The surface covered here, on a BrnT family toxin from an unclassified Thioalkalivibrio, is made of beta strands, a neighboring helix and adjoining loop residues. The binder is a 124-residue nanobody whose binding loops are CDR1, CDR2 and CDR3. Every structure and binding effect below is computed, not measured.

Target sequence: MELKMNDSTGERRSVLEIRDEDEGVWIRVIKRVHDYQIIVFDLNSQNEVGRVSRRRRKAAFDYARACVA

Starting binder: QVQLVESGGGLVQAGGSLTLSCVASGRNIRRYVIGWFRQAPGKEREFVAAIQWADGVTNYADSVKGRFTISRDDAKNTVYLQMNSLKPEETAVYYCAADFLSDTLRLPSSYDYWGQGTQVTVSS

In silico complex, binder last:
């Protein structure tokens, strides 16, 4: 049986991912029930280095893009 | 490593205006929140205002809303605090602080990097 529930498999509810090898970061934007979470990872260590949230999709996408600009 | 240098403090009459500057240097500064805090003698540091560098989102203490404006100039790596209609009780050392990728804007304990402070004195 194949389960395609993104919540039940640990699948990230990513609505945007930015991978910037030059800056050494990987950014995921996760849709939550009432907001969007922006999570930043260090590509070299593979650790999360921080996260912030925004209520609106555009604000979350703008934040994520500004982090790598 | 982030380094922060405040400037612009001084003596001002009640009802007057003053602009503080915080020059930030370091890698990945766009990923920081820059906050202003103040500390009067014998009191704890108090949140004043903060700006999310990446998207310009701001937060203000209720006591300064409508009178203070926080802003940033990306070209100069500088955050400004414009203070209008100053009151004598706003006499304090004002500190610029930086916190990495945080939504906990108002808590001094969340901020990893601090400037050395600039004195603001509001005379009545």
């Amino acid at each position: 049986m194949e389960l395609k529930m993104n919540d039940s498999t640990g699948e990230r509810r990513s609505v945007l991912e930015i991978r910037d090898e030059d800056e050494g970061v990987w950014i995921r934007v996760i849709k939550r029930v009432h907001d969007y979470q922006i999570i930043v990872f260090d590509l070299n260590s593979q650790n999360e280095v921080g996260r912030v949230s925004r209520r609106r999709r555009k604000a979350a996408f703008d934040y994520a893009r500004a982090c790598v600009a | 490593q982030v380094q922060l240098v405040e400037s612009g403090g001084g003596l001002v009459q009640a009802g007057g205006s003053l602009t503080l500057s915080c020059v930030a240097s370091g890698r990945n500064i766009r990923r920081y929140v820059i906050g202003w805090f103040r500390q009067a003698p014998g009191k704890e540091r108090e949140f004043v205002a903060a700006i999310q560098w990446a998207d310009g989102v701001t937060n203000y203490a209720d006591s300064v809303k409508g009178r203070f404006t926080i802003s940033r100039d990306d070209a100069k790596n500088t955050v400004y605090l414009q203070m209008n209609s100053l009151k004598p009780e706003e006499t304090a050392v004002y500190y610029c602080a930086a916190d990495f990728l945080s939504d906990t804007l108002r808590l001094p304990s969340s901020y990893d990097y601090w400037g050395q402070g600039t004195q603001v004195t509001v005379s009545s």

Numbering runs sequentially along each chain, without an antibody scheme, and residues are the binder's unless marked as the target's. Each trial edits the baseline, the best design so far. At the outset this is the starting binder, which cannot be placed reliably on the target.

## Trial 1: R30F and D55S

R30F in CDR1 and D55S in CDR2 remove two charges whose partners are unknown. In a word, the prediction is worse. The binder's placement stays uncertain, so contacts cannot explain why, and the edits are dropped.

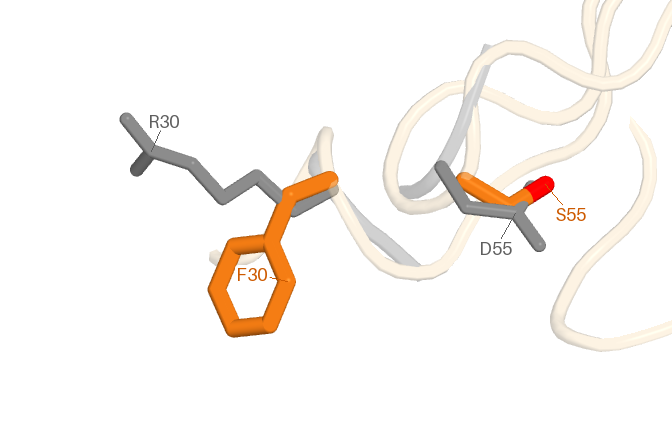
R30F and D55S are overlaid with old side chains in gray and new in orange, while target residues, otherwise blue, are too distant to appear. Dashes in these pictures mark polar contacts in a single prediction; only those that persist from model to model count as bonds in the text.

## Trial 2: R31E

R31E reverses a CDR1 charge with no established contacts. Should the binder carry it, its predicted affinity falls. No dependable structure offers a reason, and R31 stays.

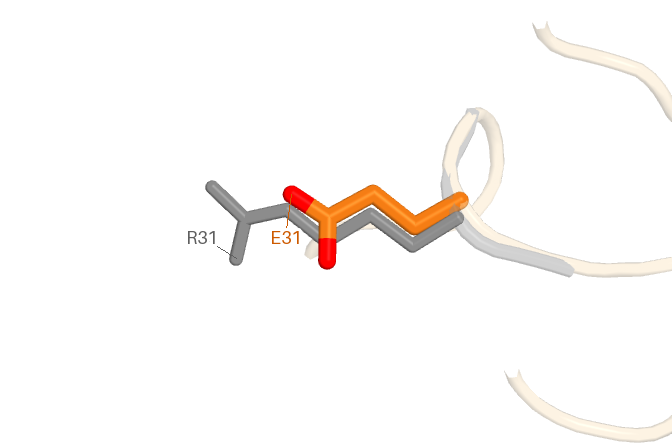
R31E is shown in overlay, with no target residue nearby.

## Trial 3: R31A and D103Y

R31A trims the same arginine, while D103Y swaps a CDR3 acid for an aromatic ring. With these edits, the binder is modelled to hold the target less firmly. Contacts are unresolved before and after, and the baseline stands.

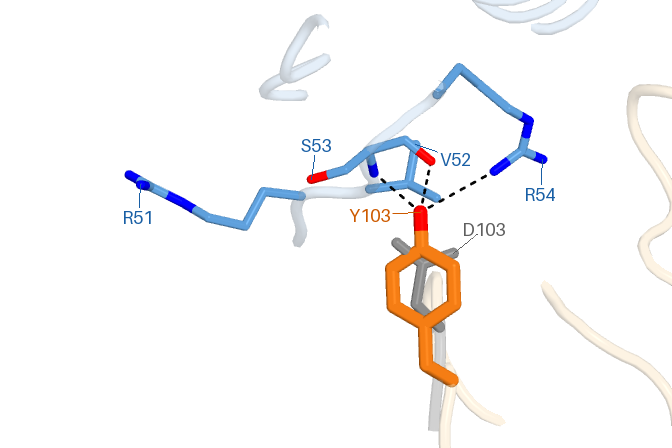
D103Y is shown with target R51, V52, S53 and R54.

## Trial 4: R30P, V57I and S102Y

R30P stiffens CDR1, V57I enlarges a CDR2 side chain and S102Y adds a ring to CDR3, all at positions without known partners. The computed annotation is affinity-reducing. Again there is no trustworthy interface to interpret, and nothing is kept.

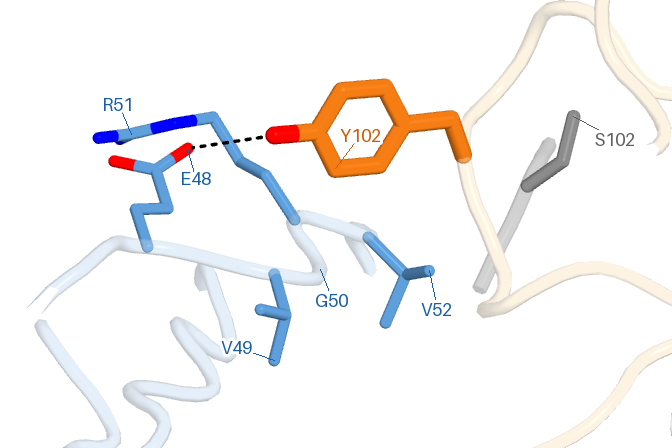
S102Y is shown with target E48 through V52.

## Trial 5: Q52Y, F100P and L101G

Q52Y puts a ring in CDR2, while F100P and L101G remove bulk from CDR3. The old residues have no established contacts. Summed up briefly, the prediction is far better, and all three edits enter the baseline.

The binder now settles into a definite position. Y52 rests against target V52, R54 and Y63, P100 grazes target V49 and G50, and G101 forms a backbone-to-backbone hydrogen bond with target R51. Plausibly the ring spans strand and helix while the reshaped CDR3 reaches the strand's edge, but no single edit can take the credit.

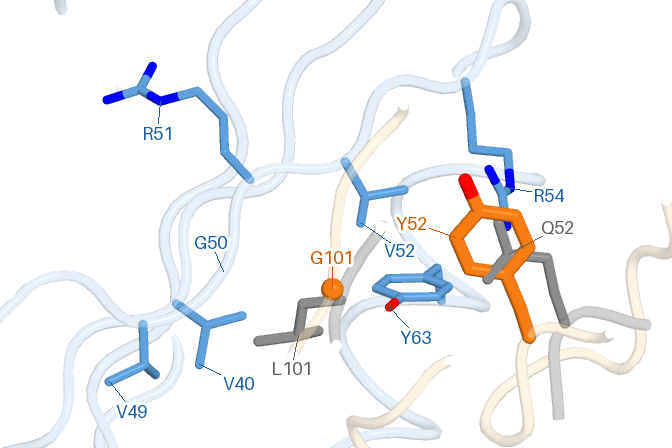
Q52Y and L101G are shown with target residues including R51, V52, R54 and Y63.

## Trial 6: D55G, V57I and G101A

D55G removes an acid that forms a salt bridge with target R54 and leans on target Y63. V57I enlarges another neighbor of target R54, and G101A adds a methyl beside the backbone bond to target R51. Should the binder carry all three, its predicted affinity falls sharply. Its placement becomes uncertain, perhaps because the charge pair is gone, and the edits are discarded.

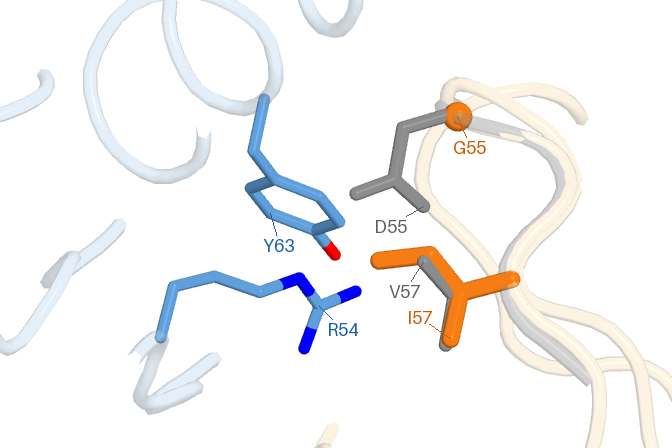
D55G and V57I are overlaid on the baseline complex beside target R54 and Y63.

## Trial 7: N28T

N28T replaces a CDR1 asparagine that only brushes target E23. With it, the binder is predicted to hold the target more firmly, so T28 joins the baseline.

T28 makes no lasting contact itself. However, R30 gains packing against target C67 and a hydrogen bond to the backbone of target A69, while A54 loses touch with target A66. The benefit may therefore come indirectly, from a shift in the loop.

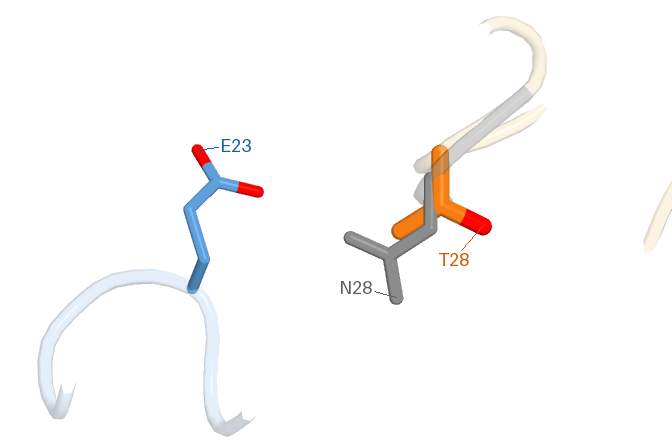
N28T is shown with target E23.

## Trial 8: D55E and D103E

D55E and D103E each lengthen an acid by one carbon. D55 pairs with target R54, while D103 lies against target V52 and S53 and hydrogen bonds to that serine's backbone and side chain. The computed annotation is strongly affinity-reducing. No reliable complex remains, suggesting that reach matters as well as charge at one or both sites. The aspartates stay.

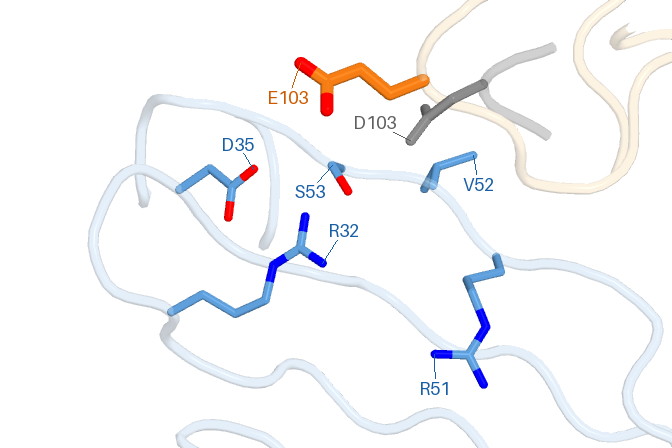
D103E is shown with target R32, D35, R51, V52 and S53.

## Trial 9: D55P and G101L

D55P replaces the partner of target R54, and G101L restores leucine where the backbone meets target R51. The prediction, in short, is far worse. The binder can no longer be placed, possibly through lost charge, proline's rigidity or leucine's bulk. Neither edit is kept.

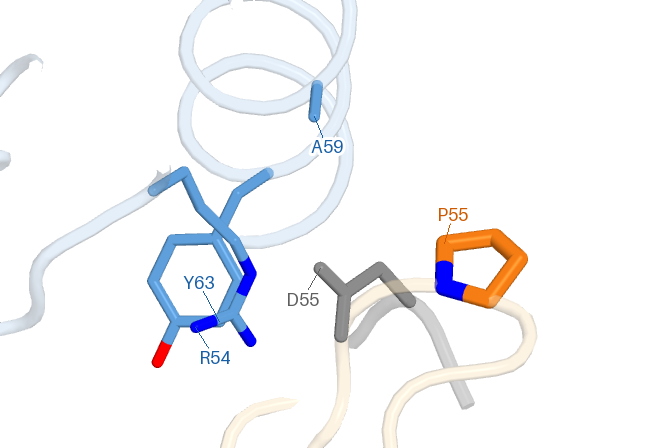
D55P is overlaid on the baseline complex beside target R54, A59 and Y63.

## Trial 10: R30A and P100A

R30A shortens an arginine that pairs with target E23, lies along target C67, V68 and A69, and bonds to the last one's backbone. P100A alters a light contact with target V49 and G50. Should the binder carry both, its expected affinity drops steeply, so the baseline stands.

A30 merely skims target A66 and C67, and D103 loses its packing against target S53. A100 touches what proline does, making arginine's loss the likelier cause, although a looser CDR3 could contribute.

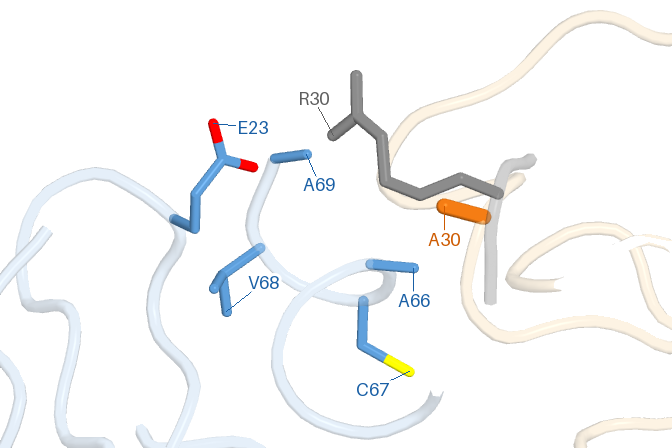
R30A is shown with target E23 and A66 through A69.

## Trial 11: Y52E and D55F

Y52E puts an acid where a ring meets target V52, R54 and Y63, and D55F puts a ring where an acid meets target R54. With this exchange, the binder is modelled to hold the target far less firmly. Its position is unresolved, and the edits are dropped. Packing and charge pairing apparently cannot trade places.

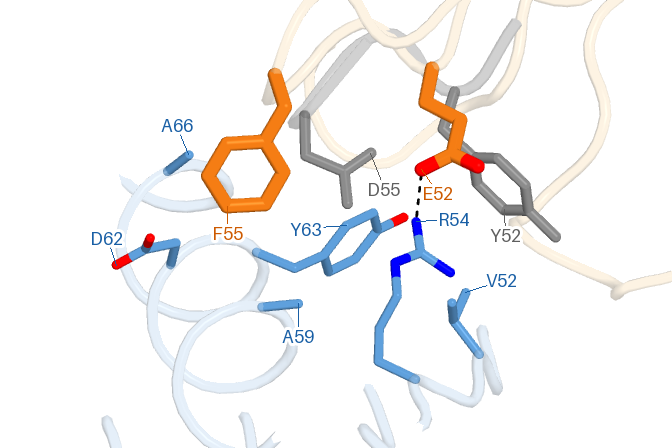
Y52E and D55F are shown with target residues including V52, R54, D62 and Y63.

## Trial 12: R30G, D55Q and D103G

R30G, D55Q and D103G neutralize the partners of target E23, R54 and S53, respectively. The predicted annotation is strongly affinity-reducing. No dependable complex forms, plausibly because all three loops lose polar contacts at once. The baseline is unchanged.

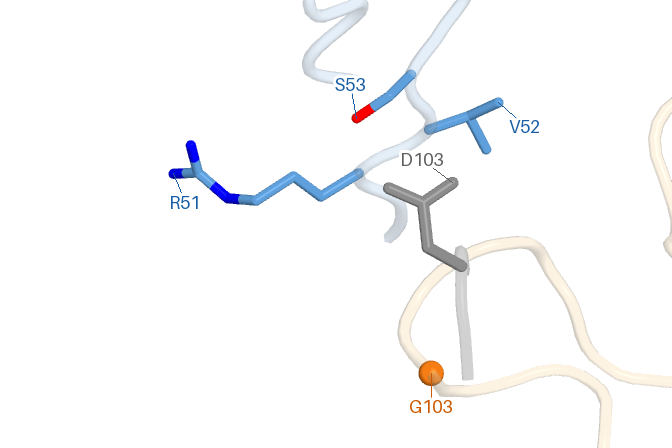
D103G is overlaid on the baseline complex beside target R51, V52 and S53.

## Trial 13: R30K, Y52F and A54V

R30K keeps the charge facing target E23, Y52F removes the hydroxyl from the ring on target V52, R54 and Y63, and A54V enlarges a CDR2 neighbor of target Y63. One word for the prediction is worse, and none is kept.

K30 retains the salt bridge and hydrogen bond but loses arginine's packing, F52 loses target R54, and V54 adds target A66 and C67. The lost packing may outweigh the gain.

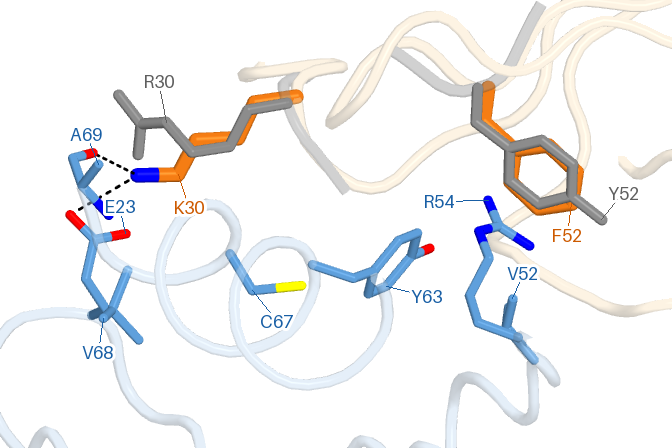
R30K and Y52F are shown with target residues including E23, V52, R54, Y63 and A69.

## Trial 14: Y52F

Y52F now comes alone, on the ring touching target V52, R54 and Y63. Should the binder carry it, its computed affinity falls, so tyrosine stays. F52 keeps all three neighbors and A54 gains target A66. The hydroxyl seems to matter, although the contacts do not show why.

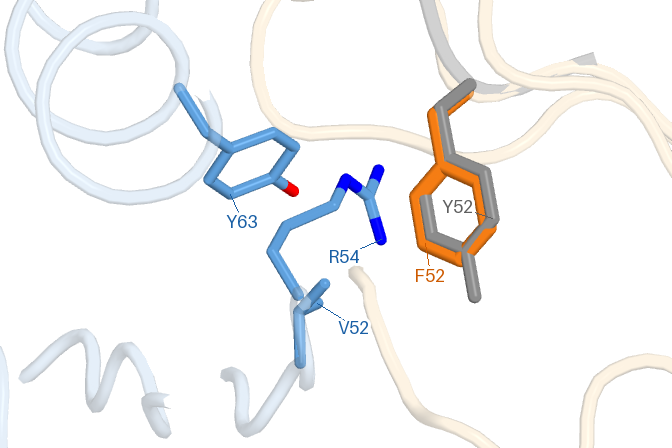
Y52F is shown with target V52, R54 and Y63.

## Trial 15: D99Q and L107V

D99Q removes a charge and L107V shortens a side chain, at CDR3 positions without persistent target contacts. With both, the binder is predicted to hold the target more firmly, and they enter the baseline. Neither new residue engages the target steadily, but A54 regains target A66. A change in loop shape is possible, though unproven.

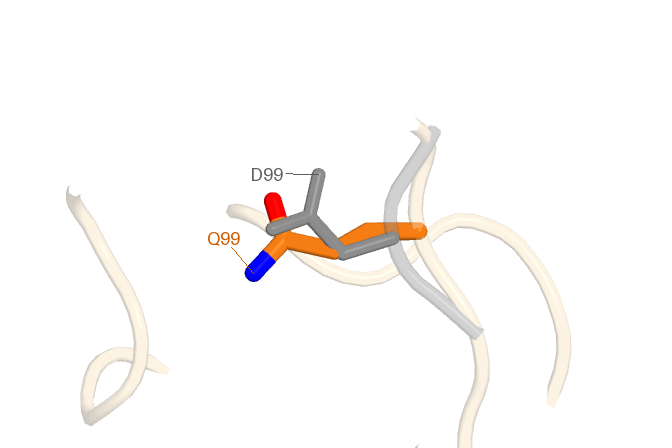
D99Q is shown with no target residue nearby.

## Trial 16: G101T

G101T adds a small branched side chain where glycine offers only its backbone bond to target R51. The computed annotation is roughly affinity-neutral, and G101 stays.

T101 keeps that bond, nestles against target G50, R51, V52 and Y63, and hydrogen bonds to that tyrosine. S102 also gains a backbone bond to target R51. Extra contacts need not improve a design, perhaps because burying polar groups has a cost.

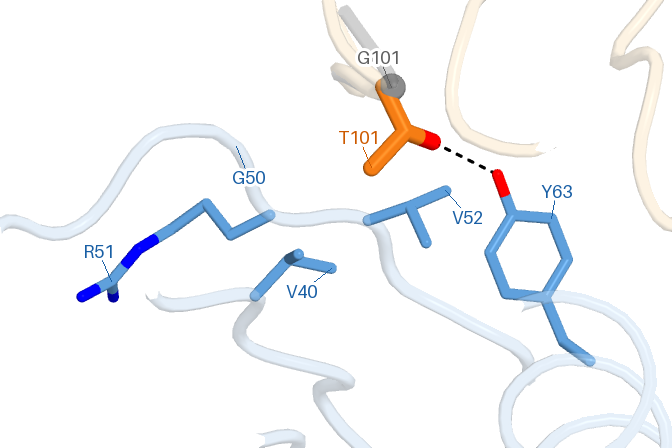
G101T is shown with target V40, G50, R51, V52 and Y63.

## Trial 17: R30Y, A54T and D103E

R30Y replaces an arginine now resting on target A66, C67 and A69. A54T enlarges the residue against target Y63 and A66, and D103E lengthens the partner of target S53. In brief, the prediction is far worse, and the edits are dropped. Placement turns uncertain, as in the other trial containing D103E, but neither trial isolates that edit.

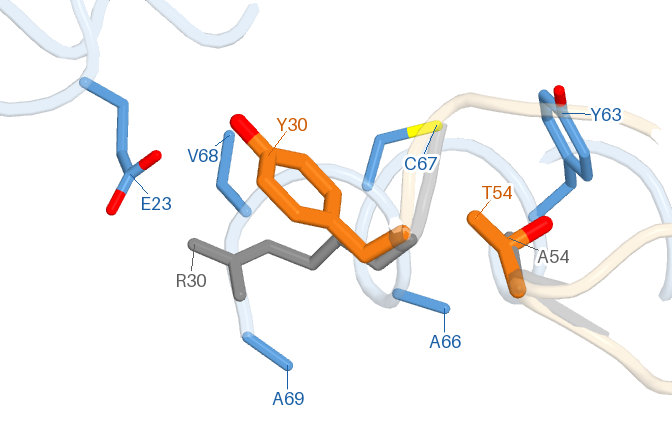
R30Y and A54T are overlaid on the baseline complex beside target E23, Y63 and A66 through A69.

## What this target wants

The best design is the baseline from trial 15. It carries N28T, Q52Y, D99Q, F100P, L101G and L107V, has a confidently modelled interface and is predicted to be far better than the start.

Final binder: QVQLVESGGGLVQAGGSLTLSCVASGRTIRRYVIGWFRQAPGKEREFVAAIYWADGVTNYADSVKGRFTISRDDAKNTVYLQMNSLKPEETAVYYCAAQPGSDTLRVPSSYDYWGQGTQVTVSS

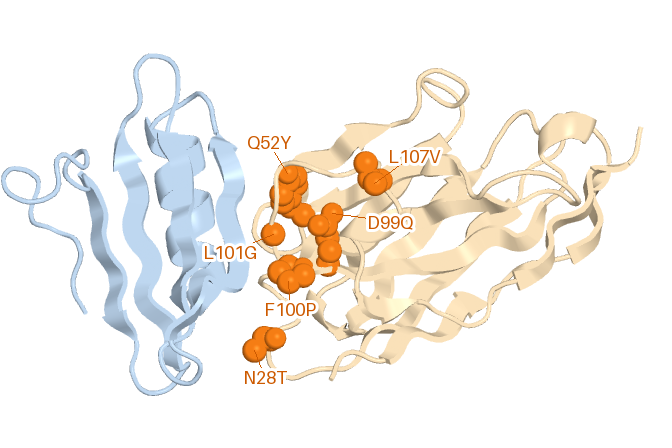
The final complex shows the target in pale blue and the binder in pale orange, with side chains that differ from the start as orange spheres.

The predictions favor a CDR2 built around target R54 and Y63: tyrosine at 52 for packing, aspartate at 55 for the salt bridge, and the compact A54 and V57 alongside. In CDR3 they favor glycine or threonine at 101, bonding through its backbone to target R51, and aspartate at 103 for target S53. In CDR1 they favor two arginines, with R30 against the end of the target helix and R31 pairing with target E23 while touching target V25 and C67. T28 and the Q99 and V107 pair appear to help indirectly.

The predictions argue against removing the hydroxyl of Y52 or reversing the charge at 31. Every trial replacing R30, D55 or D103 also fares worse, even with charge preserved, although those edits always come with others.